Antibody mutations at an acidic site on 15-hydroxyprostaglandin dehydrogenase

A surface that mixes glutamates with leucine and valine poses a double problem: carboxylates need polar partners when they lose their water, while hydrocarbon side chains need close nonpolar cover. Here an antibody Fv faces such a site on 15-hydroxyprostaglandin dehydrogenase [NAD(+)]. All structures and outcomes below are predictions from a structural model, plausible but untested by experiment.

Target sequence: MELSGKVVFITGAAQGLGKGYTEALLEKGAKVFFGDVNSTVGLATLTELQERFGEANVRFVAFDVTNHQQFKDAFALAVTEFGHVDIMVNNAGIMNEAKWELMISINFVSNLH

Starting antibody: VH: EVQLLESGGGVVQPGGSLRLSCAASGFTFSNYVMNWVRQAPGRGLEWVSAIWQKGINTYYADSVKGRFTISRDNSKNTLYLQMNSLRAEDTAVYYCAKAIQVSTPISVTRPIDYWGQGTLVTVSS VL: DIVMTQSPLSLPVTPGEPASISCRSSQSLLLYRNINLLDWYLQKPGQSPQLLIYLASKRYSGVPDRFSGSGSGTDFTLKISRVEAEDVGVYYCMQERQSTRTFGQGTRLEIK

Here is the predicted structure of the unmutated complex.
């Protein structure tokens, strides 16, 4: 279980495939900080996932991944809440290419630690 | 009108058990996190336990962890607290307490907006 | 657990005068920017507690505007601009920063 105990920051995750990835990561023992531009749906998903996986194991932030400052602030929040980020999944802008960019994001964030 | 009615309190010897119940009405019980909060005679409030909407996610104060079990039956609009291995320091009025849900841009907070009248638990030999 | 420390523990006040109650936490209650996970409760004599303030500064529905909350991080204050006889009771702060909530020990407000 390489994901157990890892901290994952994932974008575009309030619903759809991003929510599915978030659920799968939590089931494997990861802690997940997820983001989405849709605050209403994101908070509903947060409540559902916190019920299932524990309040401390999943967090949310509403932000726009195309806004550099919002992205920087969201990442800083994830580091503050979980101490670090091991894996970044940029799902919001890469749904059709998620597997390739997921691999790149994982390696990039891991090296920053 | 939100109503919370605790029952099941009483006098019990150290090491004994009690089960508290809280009958809820006036709101959709299954939509809210529920809490138990206690208050020893002449003393301050102590949060005891919380249970989330589906009964999957539960939390306990360190002072009761392993001895107390919170549960809920959403079909009966009832909250429970099973108290085992009771100690003299567990003597208190036990309040059933309902949280609200307040959204912020990044979180949902759950302050306690309604409290029952409480039921007294006395642990003495 | 996060320890919540209130001061003073007893607060005699003359009606019509302001009152101020301090609450300090052993860890920061700041979640993000100005979002502080601190609530205030009042327990009037012979009654169950009631919510006054949440998110450090937001008044709960029906709470008079003479009550205000402020502070951030580890230091919080509840102020009553003009104390009335109905304000007598014990005031508690509670943190929501952790799943295991904790109350302060309480501040007893009494009329002189």
């Amino acid at each position: 279980m390489e994901l157990s105990g890892k901290v994952v920051f994932i974008t575009g995750a309030a619903q759809g495939l991003g929510k599915g990835y978030t659920e799968a990561l939590l089931e494997k023992g990861a802690k997940v900080f997820f983001g989405d531009v849709n605050s209403t749906v994101g908070l509903a998903t947060l409540t559902e996932l916190q019920e299932r996986f524990g309040e401390a194991n999943v967090r949310f932030v509403a932000f726009d991944v195309t806004n550099h400052q919002q992205f920087k602030d969201a990442f800083a929040l994830a580091v503050t809440e979980f101490g670090h980020v091991d894996i970044m999944v940029n799902n919001a802008g890469i749904m059709n290419e998620a597997k390739w960019e997921l691999m790149i994001s994982i390696n990039f964030v891991s090296n920053l630690h | 009108e939100v109503q919370l009615l605790e029952s099941g309190g009483g006098v019990v010897q150290p090491g004994g058990s009690l089960r508290l119940s809280c009958a809820a009405s006036g709101f959709t019980f299954s939509n809210y996190v529920m809490n138990w909060v206690r208050q020893a005679p002449g003393r301050g409030l102590e949060w005891v336990s919380a249970i989330w909407q589906k009964g999957i996610n539960t939390y306990y104060a360190d002072s009761v962890k392993g001895r107390f079990t919170i549960s809920r039956d959403n079909s009966k609009n009832t909250l429970y607290l099973q108290m085992n291995s009771l100690r003299a320091e567990d003597t208190a009025v036990y309040y059933c307490a309902k949280a609200i849900q307040v959204s912020t841009p990044i979180s949902v907070t759950r302050p306690i907006d309604y409290w029952g009248q409480g039921t007294l638990v006395t642990v003495s030999s | 657990d996060i320890v919540m420390t209130q001061s003073p523990l007893s607060l005699p006040v003359t009606p019509g005068e302001p009152a101020s109650i301090s609450c300090r936490s052993s860890q920061s209650l700041l979640l993000y920017r100005n979002i502080n996970l601190l609530d205030w409760y009042l327990q009037k004599p012979g009654q169950s507690p009631q919510l006054l303030i949440y998110l450090a500064s937001k008044r709960y529905s029906g709470v008079p505007d003479r009550f205000s909350g402020s502070g951030s991080g580890t230091d919080f204050t509840l102020k009553i601009s003009r104390v009335e006889a109905e304000d007598v009771g014990v005031y508690y702060c509670m943190q929501e920063r952790q799943s295991t909530r904790t109350f302060g020990q309480g501040t007893r407000l009494e009329i002189k």

HC and LC mark the antibody's heavy and light chains, each numbered sequentially; residues without a prefix are the target's. Each design modifies the best so far, the incumbent, and its mutations carry forward only if it improves on it.

Is the design with methionine in place of HC Ile56 and aspartate in place of HC Ser103 an improvement over the starting antibody? Yes, a predicted improvement, and both mutations carry forward. HC Met56 keeps the backbone hydrogen bond to Glu51 and extends its packing to Arg52, while HC Asp103 settles against Leu43, which serine only grazed. LC Arg33 loses its salt bridge to Asp73. Neither mutation can be credited alone.

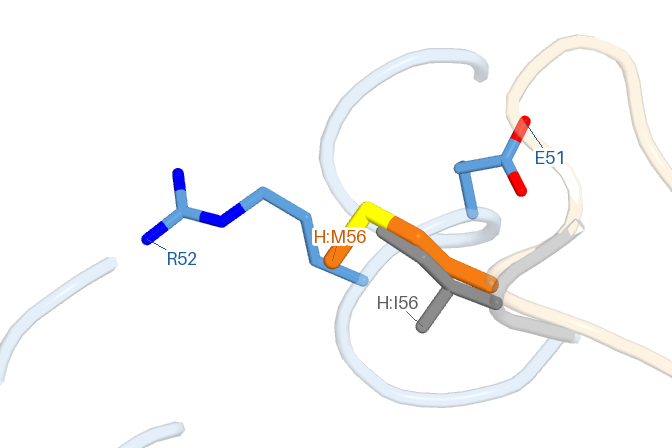
Methionine in place of HC Ile56, with the old side chain gray, the new one orange, and target Glu51 and Arg52 blue. In every panel, a dashed line is a polar contact in that particular model; the discussion ignores those that don't recur across predictions.

Does tyrosine in place of HC Gln53 represent an improvement in binding? Yes, a computed improvement, making this the incumbent. The backbone still bonds to Glu51, and the ring adds packing against Thr47 and Glu51, probably covering the helix better than glutamine can.

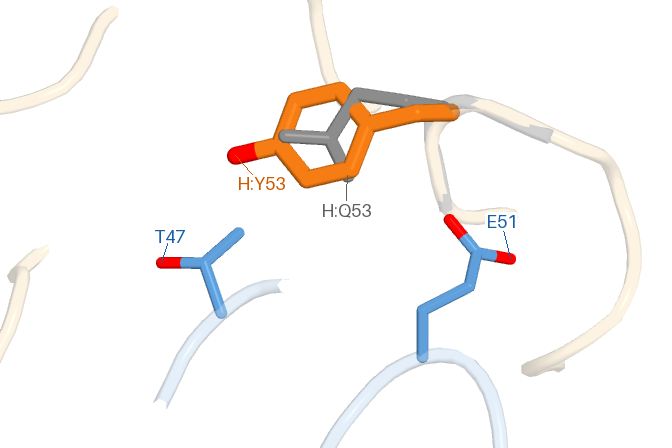
Tyrosine in place of HC Gln53, beside target Thr47 and Glu51.

Is the design with arginine in place of HC Asn57 and tyrosine in place of LC Arg101 worse than the incumbent? Yes, it is predicted to be far worse, with no reliable placement on the target. HC Asn57 had hydrogen-bonded to the Gln50 backbone, a short reach that may not suit arginine. LC Arg101 only brushed Glu55, but its replacement could also contribute.

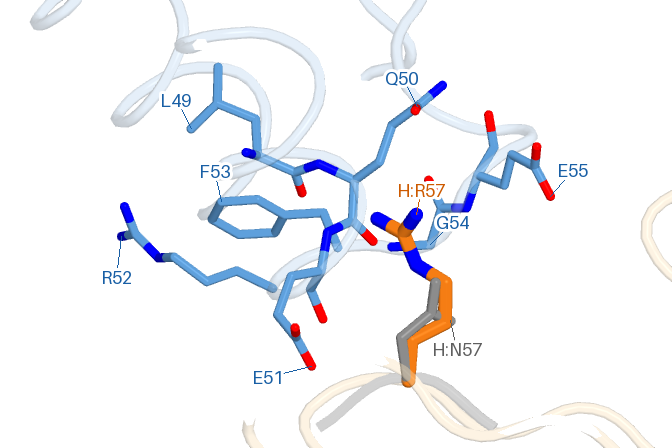
Arginine in place of HC Asn57, overlaid on the earlier pose near target Gln50, Glu51 and Glu55.

Are alanine in place of HC Gly55, leucine in place of HC Asn57 and asparagine in place of HC Arg110 an improvement over the incumbent? No, they are a large predicted step backward, and the docking becomes uncertain. The original residues hydrogen-bonded to Glu51, Gln50 and Thr47. Leucine's side chain cannot form such bonds, and alanine may strain the turn.

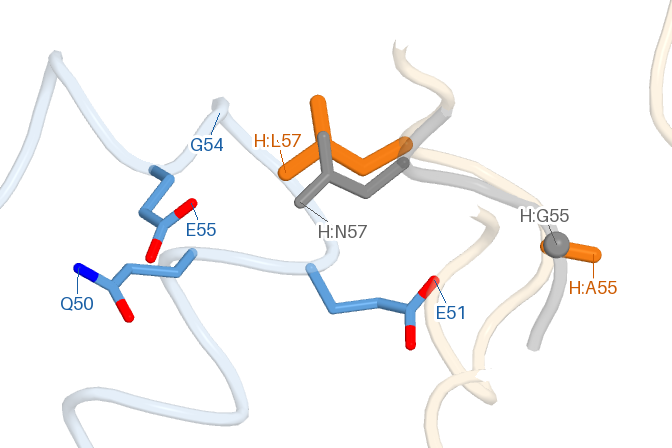
Leucine in place of HC Asn57 and alanine in place of HC Gly55, overlaid on the earlier pose near target Gln50 and Glu51.

Do tyrosine in place of HC Trp52, isoleucine in place of HC Tyr53 and glycine in place of LC Ser99 improve binding? No, a severe regression is expected, and no dependable complex emerges. Smaller side chains may cover less of the helix from Thr47 to Glu55, and glycine lacks the hydroxyl that bonded to Glu55.

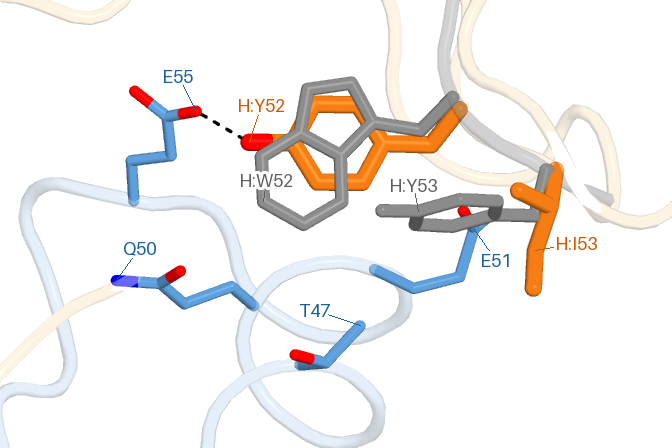
Tyrosine in place of HC Trp52 and isoleucine in place of HC Tyr53, with target Thr47, Gln50, Glu51 and Glu55.

Is binding worse with tryptophan in place of HC Tyr53 and leucine in place of HC Ile106? Yes, it is modelled as much worse, with the antibody's position unresolved. The tyrosine lay against Thr47 and Glu51, the isoleucine against Val61 and Leu77. Both swaps look conservative, so ring size or branching may matter.

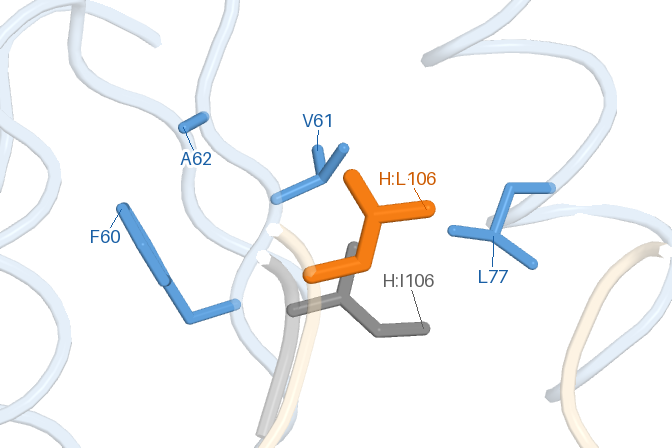
Leucine in place of HC Ile106, with target Phe60, Val61, Ala62 and Leu77.

Is alanine in place of LC Ser99 an improvement over the incumbent? No, predicted binding takes a long step backward. Serine hydrogen-bonds to Glu55, whereas alanine hardly reaches it. Only a hydroxyl is removed, which suggests that this carboxylate needs its polar partner.

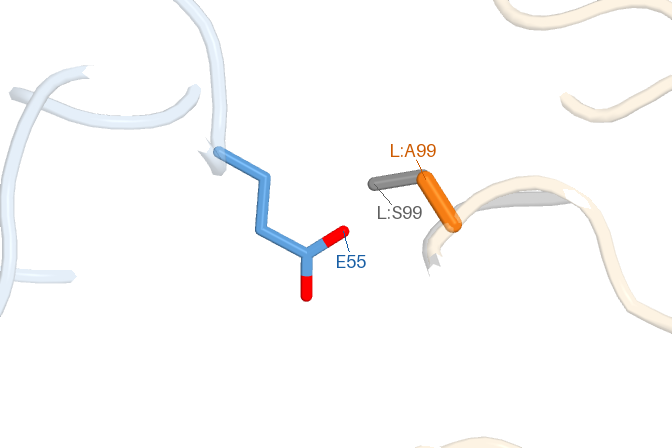
Alanine in place of LC Ser99, beside target Glu55.

Do lysine in place of HC Trp52, isoleucine in place of LC Tyr32 and asparagine in place of LC Ser99 represent an improvement? No, a large computed regression, without a trustworthy binding geometry. Lysine's charge might seem suited to Glu51 and Glu55, but it lacks tryptophan's broad packing face. LC Tyr32's contact with Leu77 and LC Ser99's bond to Glu55 are also at stake.

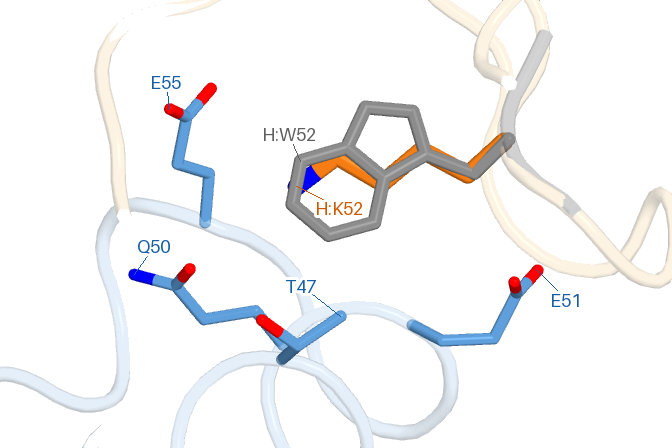
Lysine in place of HC Trp52, overlaid on the earlier pose near target Thr47, Gln50, Glu51 and Glu55.

Is the design with threonine in place of HC Met56 and methionine in place of HC Tyr59 worse than the incumbent? Yes, its predicted binding is worse. Threonine adds hydrogen bonding to Glu51 but gives up packing on Glu51 and Arg52. HC Met59 cannot keep tyrosine's bond to the Glu55 backbone, and HC Asn57 loses its bonds to Gln50 and Glu51. The losses apparently outweigh the gain.

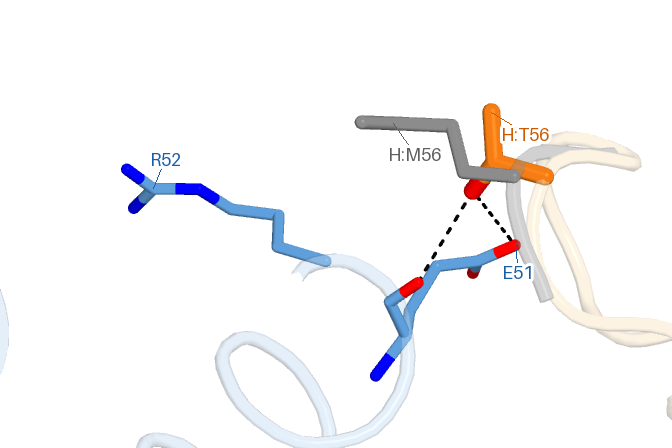
Threonine in place of HC Met56, beside target Glu51 and Arg52.

Is glutamate in place of LC Arg33 an improvement over the incumbent? No, it is a major predicted setback, leaving no credible docking. In this incumbent the arginine again forms a salt bridge with Asp73, so reversing its charge probably turns attraction into repulsion.

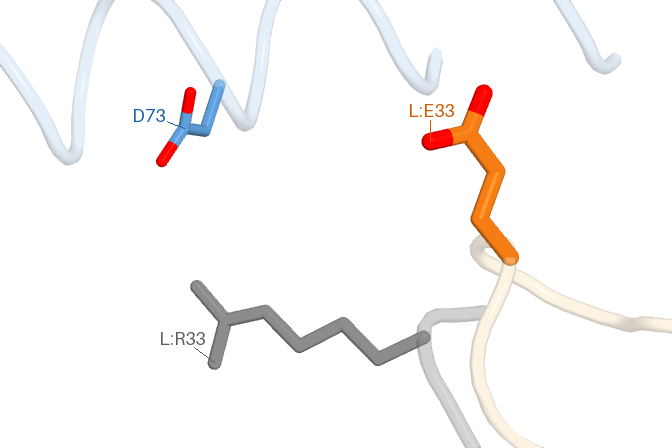
Glutamate in place of LC Arg33, overlaid on the earlier pose near target Asp73.

Do leucine in place of HC Ser107, isoleucine in place of LC Leu31 and aspartate in place of LC Asn34 improve binding? Yes, an improvement is predicted, and all three carry forward. LC Ile31 rests against Glu81, which leucine only skimmed, and LC Tyr32 gains contact with Val61. HC Leu107 still just grazes Leu43 and Leu46, and LC Asp34, like the asparagine, makes no lasting contact. A better-seated LC loop may explain the gain, though no mutation is isolated.

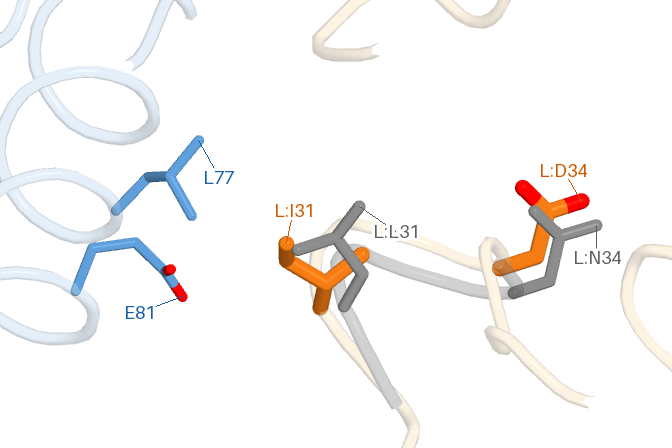
Isoleucine in place of LC Leu31 and aspartate in place of LC Asn34, with target Leu77 and Glu81.

Is tyrosine in place of HC Ile106 worse than the incumbent? No, it is computed to be about equivalent, so isoleucine stays. Tyrosine keeps contact with Val61 but loses Leu77, and HC Pro105 loses its backbone bond to Ala62. New hydrogen bonds from LC Tyr32 to Phe60 and Glu81 may compensate.

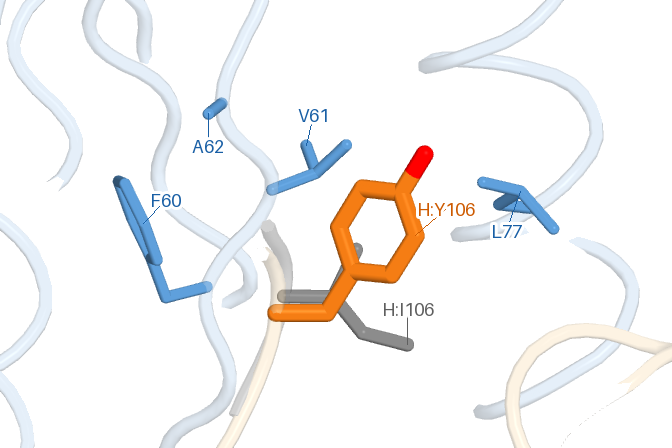
Tyrosine in place of HC Ile106, with target Phe60, Val61, Ala62 and Leu77.

Are tyrosine in place of HC Leu107 and aspartate in place of LC Ser99 an improvement over the incumbent? No, expected binding falls sharply. HC Tyr107 trades faint contact with Leu43 and Leu46 for a hydrogen bond to Glu55. LC Asp99 presses against that glutamate without serine's bond, and the neighboring negative charges probably repel.

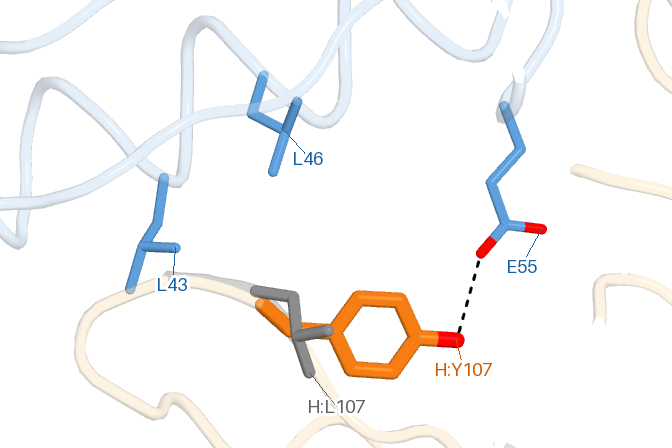
Tyrosine in place of HC Leu107, with target Leu43, Leu46 and Glu55.

Do valine in place of HC Pro105, lysine in place of HC Arg110 and lysine in place of LC Ile31 represent an improvement? No, a steep predicted regression, with no settled arrangement on the target. Proline's rigidity may have supported its backbone bond to Ala62. The lysines may also fail to reproduce arginine's bond to Thr47 and isoleucine's fit against Glu81.

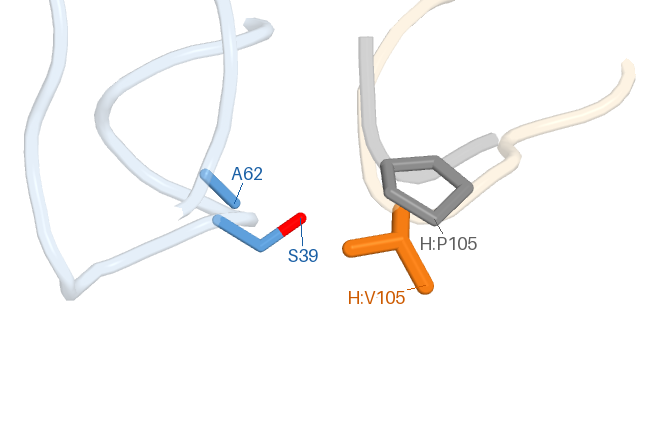
Valine in place of HC Pro105, overlaid on the earlier pose near target Ser39 and Ala62.

Is binding worse with phenylalanine in place of HC Trp52, proline in place of HC Val108 and phenylalanine in place of LC Arg97? Yes, it is modelled as far worse. HC Phe52 no longer covers Thr47, and HC Pro108 loosens the contact with Leu43. LC Phe97 removes a like charge near Arg59 but forfeits the salt bridge to Glu81. Any of these losses could contribute.

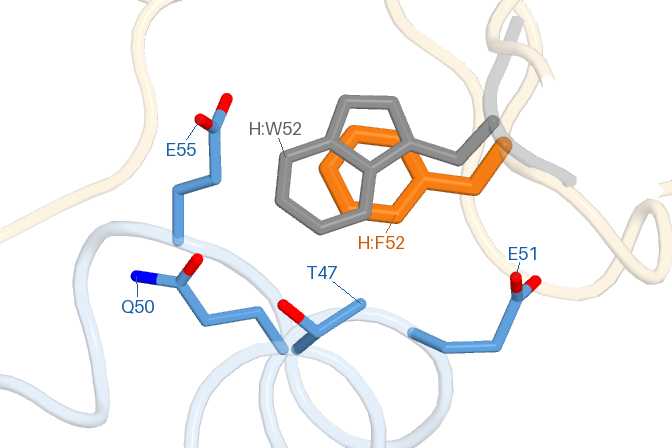
Phenylalanine in place of HC Trp52, with target Thr47, Gln50, Glu51 and Glu55.

Is tryptophan in place of HC Tyr59 an improvement over the incumbent? No, it is a large step backward in predicted binding. Tryptophan leans on Glu55 but loses the hydrogen bond to its backbone. Extra aromatic surface seems a poor substitute for a well-placed hydroxyl.

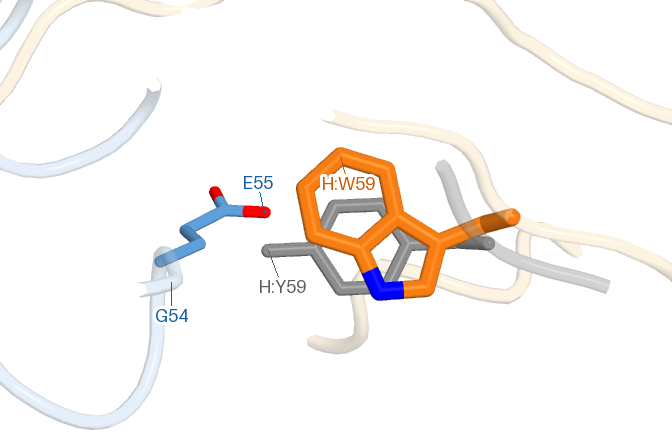
Tryptophan in place of HC Tyr59, beside target Gly54 and Glu55.

Do leucine in place of HC Asn57 and alanine in place of HC Tyr59 improve binding? No, the computed regression is severe, and the complex cannot be placed reliably. Neither new side chain can hydrogen-bond, which probably leaves the Gln50 and Glu55 backbone groups without their partners.

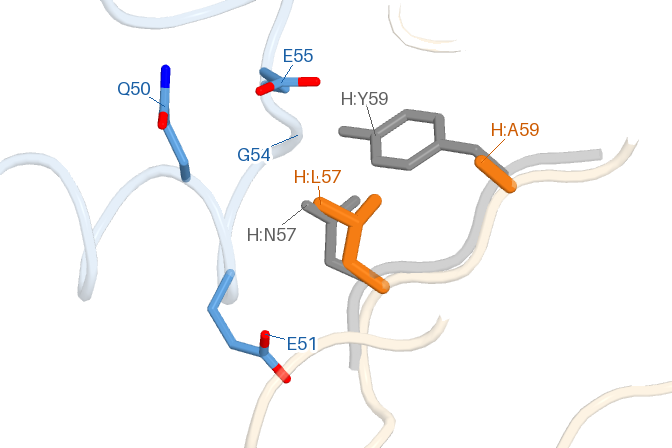
Leucine in place of HC Asn57 and alanine in place of HC Tyr59, with target Gln50, Glu51, Gly54 and Glu55.

The best design overall carries HC Tyr53, HC Met56, HC Asp103, HC Leu107, LC Ile31 and LC Asp34, and is predicted to bind far better than the starting antibody.

Final antibody: VH: EVQLLESGGGVVQPGGSLRLSCAASGFTFSNYVMNWVRQAPGRGLEWVSAIWYKGMNTYYADSVKGRFTISRDNSKNTLYLQMNSLRAEDTAVYYCAKAIQVDTPILVTRPIDYWGQGTLVTVSS VL: DIVMTQSPLSLPVTPGEPASISCRSSQSLLIYRDINLLDWYLQKPGQSPQLLIYLASKRYSGVPDRFSGSGSGTDFTLKISRVEAEDVGVYYCMQERQSTRTFGQGTRLEIK

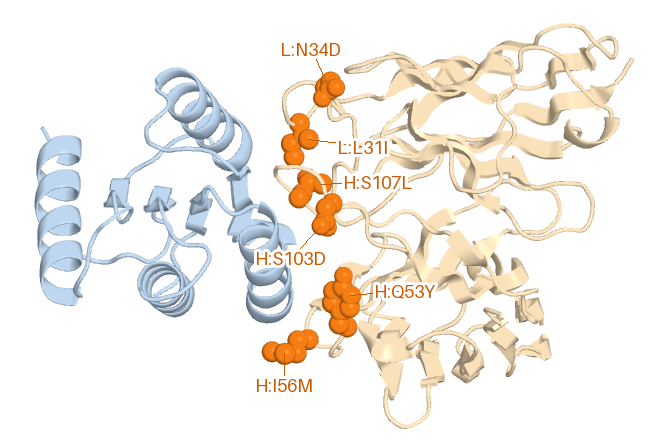
The final complex, with the target pale blue, the antibody pale orange, and side chains that differ from the start as orange spheres.

The predictions favor an HC loop whose backbone cradles Glu51, with broad aromatics at HC 52 and 53 and a long nonpolar side chain at HC 56 covering the helix. They also favor precisely placed hydrogen-bond donors: HC Asn57 for the Gln50 backbone, HC Tyr59 for the Glu55 backbone and LC Ser99 for Glu55 itself. Single mutations support HC Tyr53, HC Tyr59 and LC Ser99 most directly.

Around this core, the favored design lays HC Ile106 and LC Tyr32 over Val61 and Leu77, and HC Val108 over Leu43. It keeps HC Pro105 by Ala62, with arginines at HC 110 for Thr47 and LC 97 for Glu81. The predictions argue against putting acids at LC 33 or, less directly, LC 99, and against trading a well-placed donor for a nonpolar or bulkier side chain.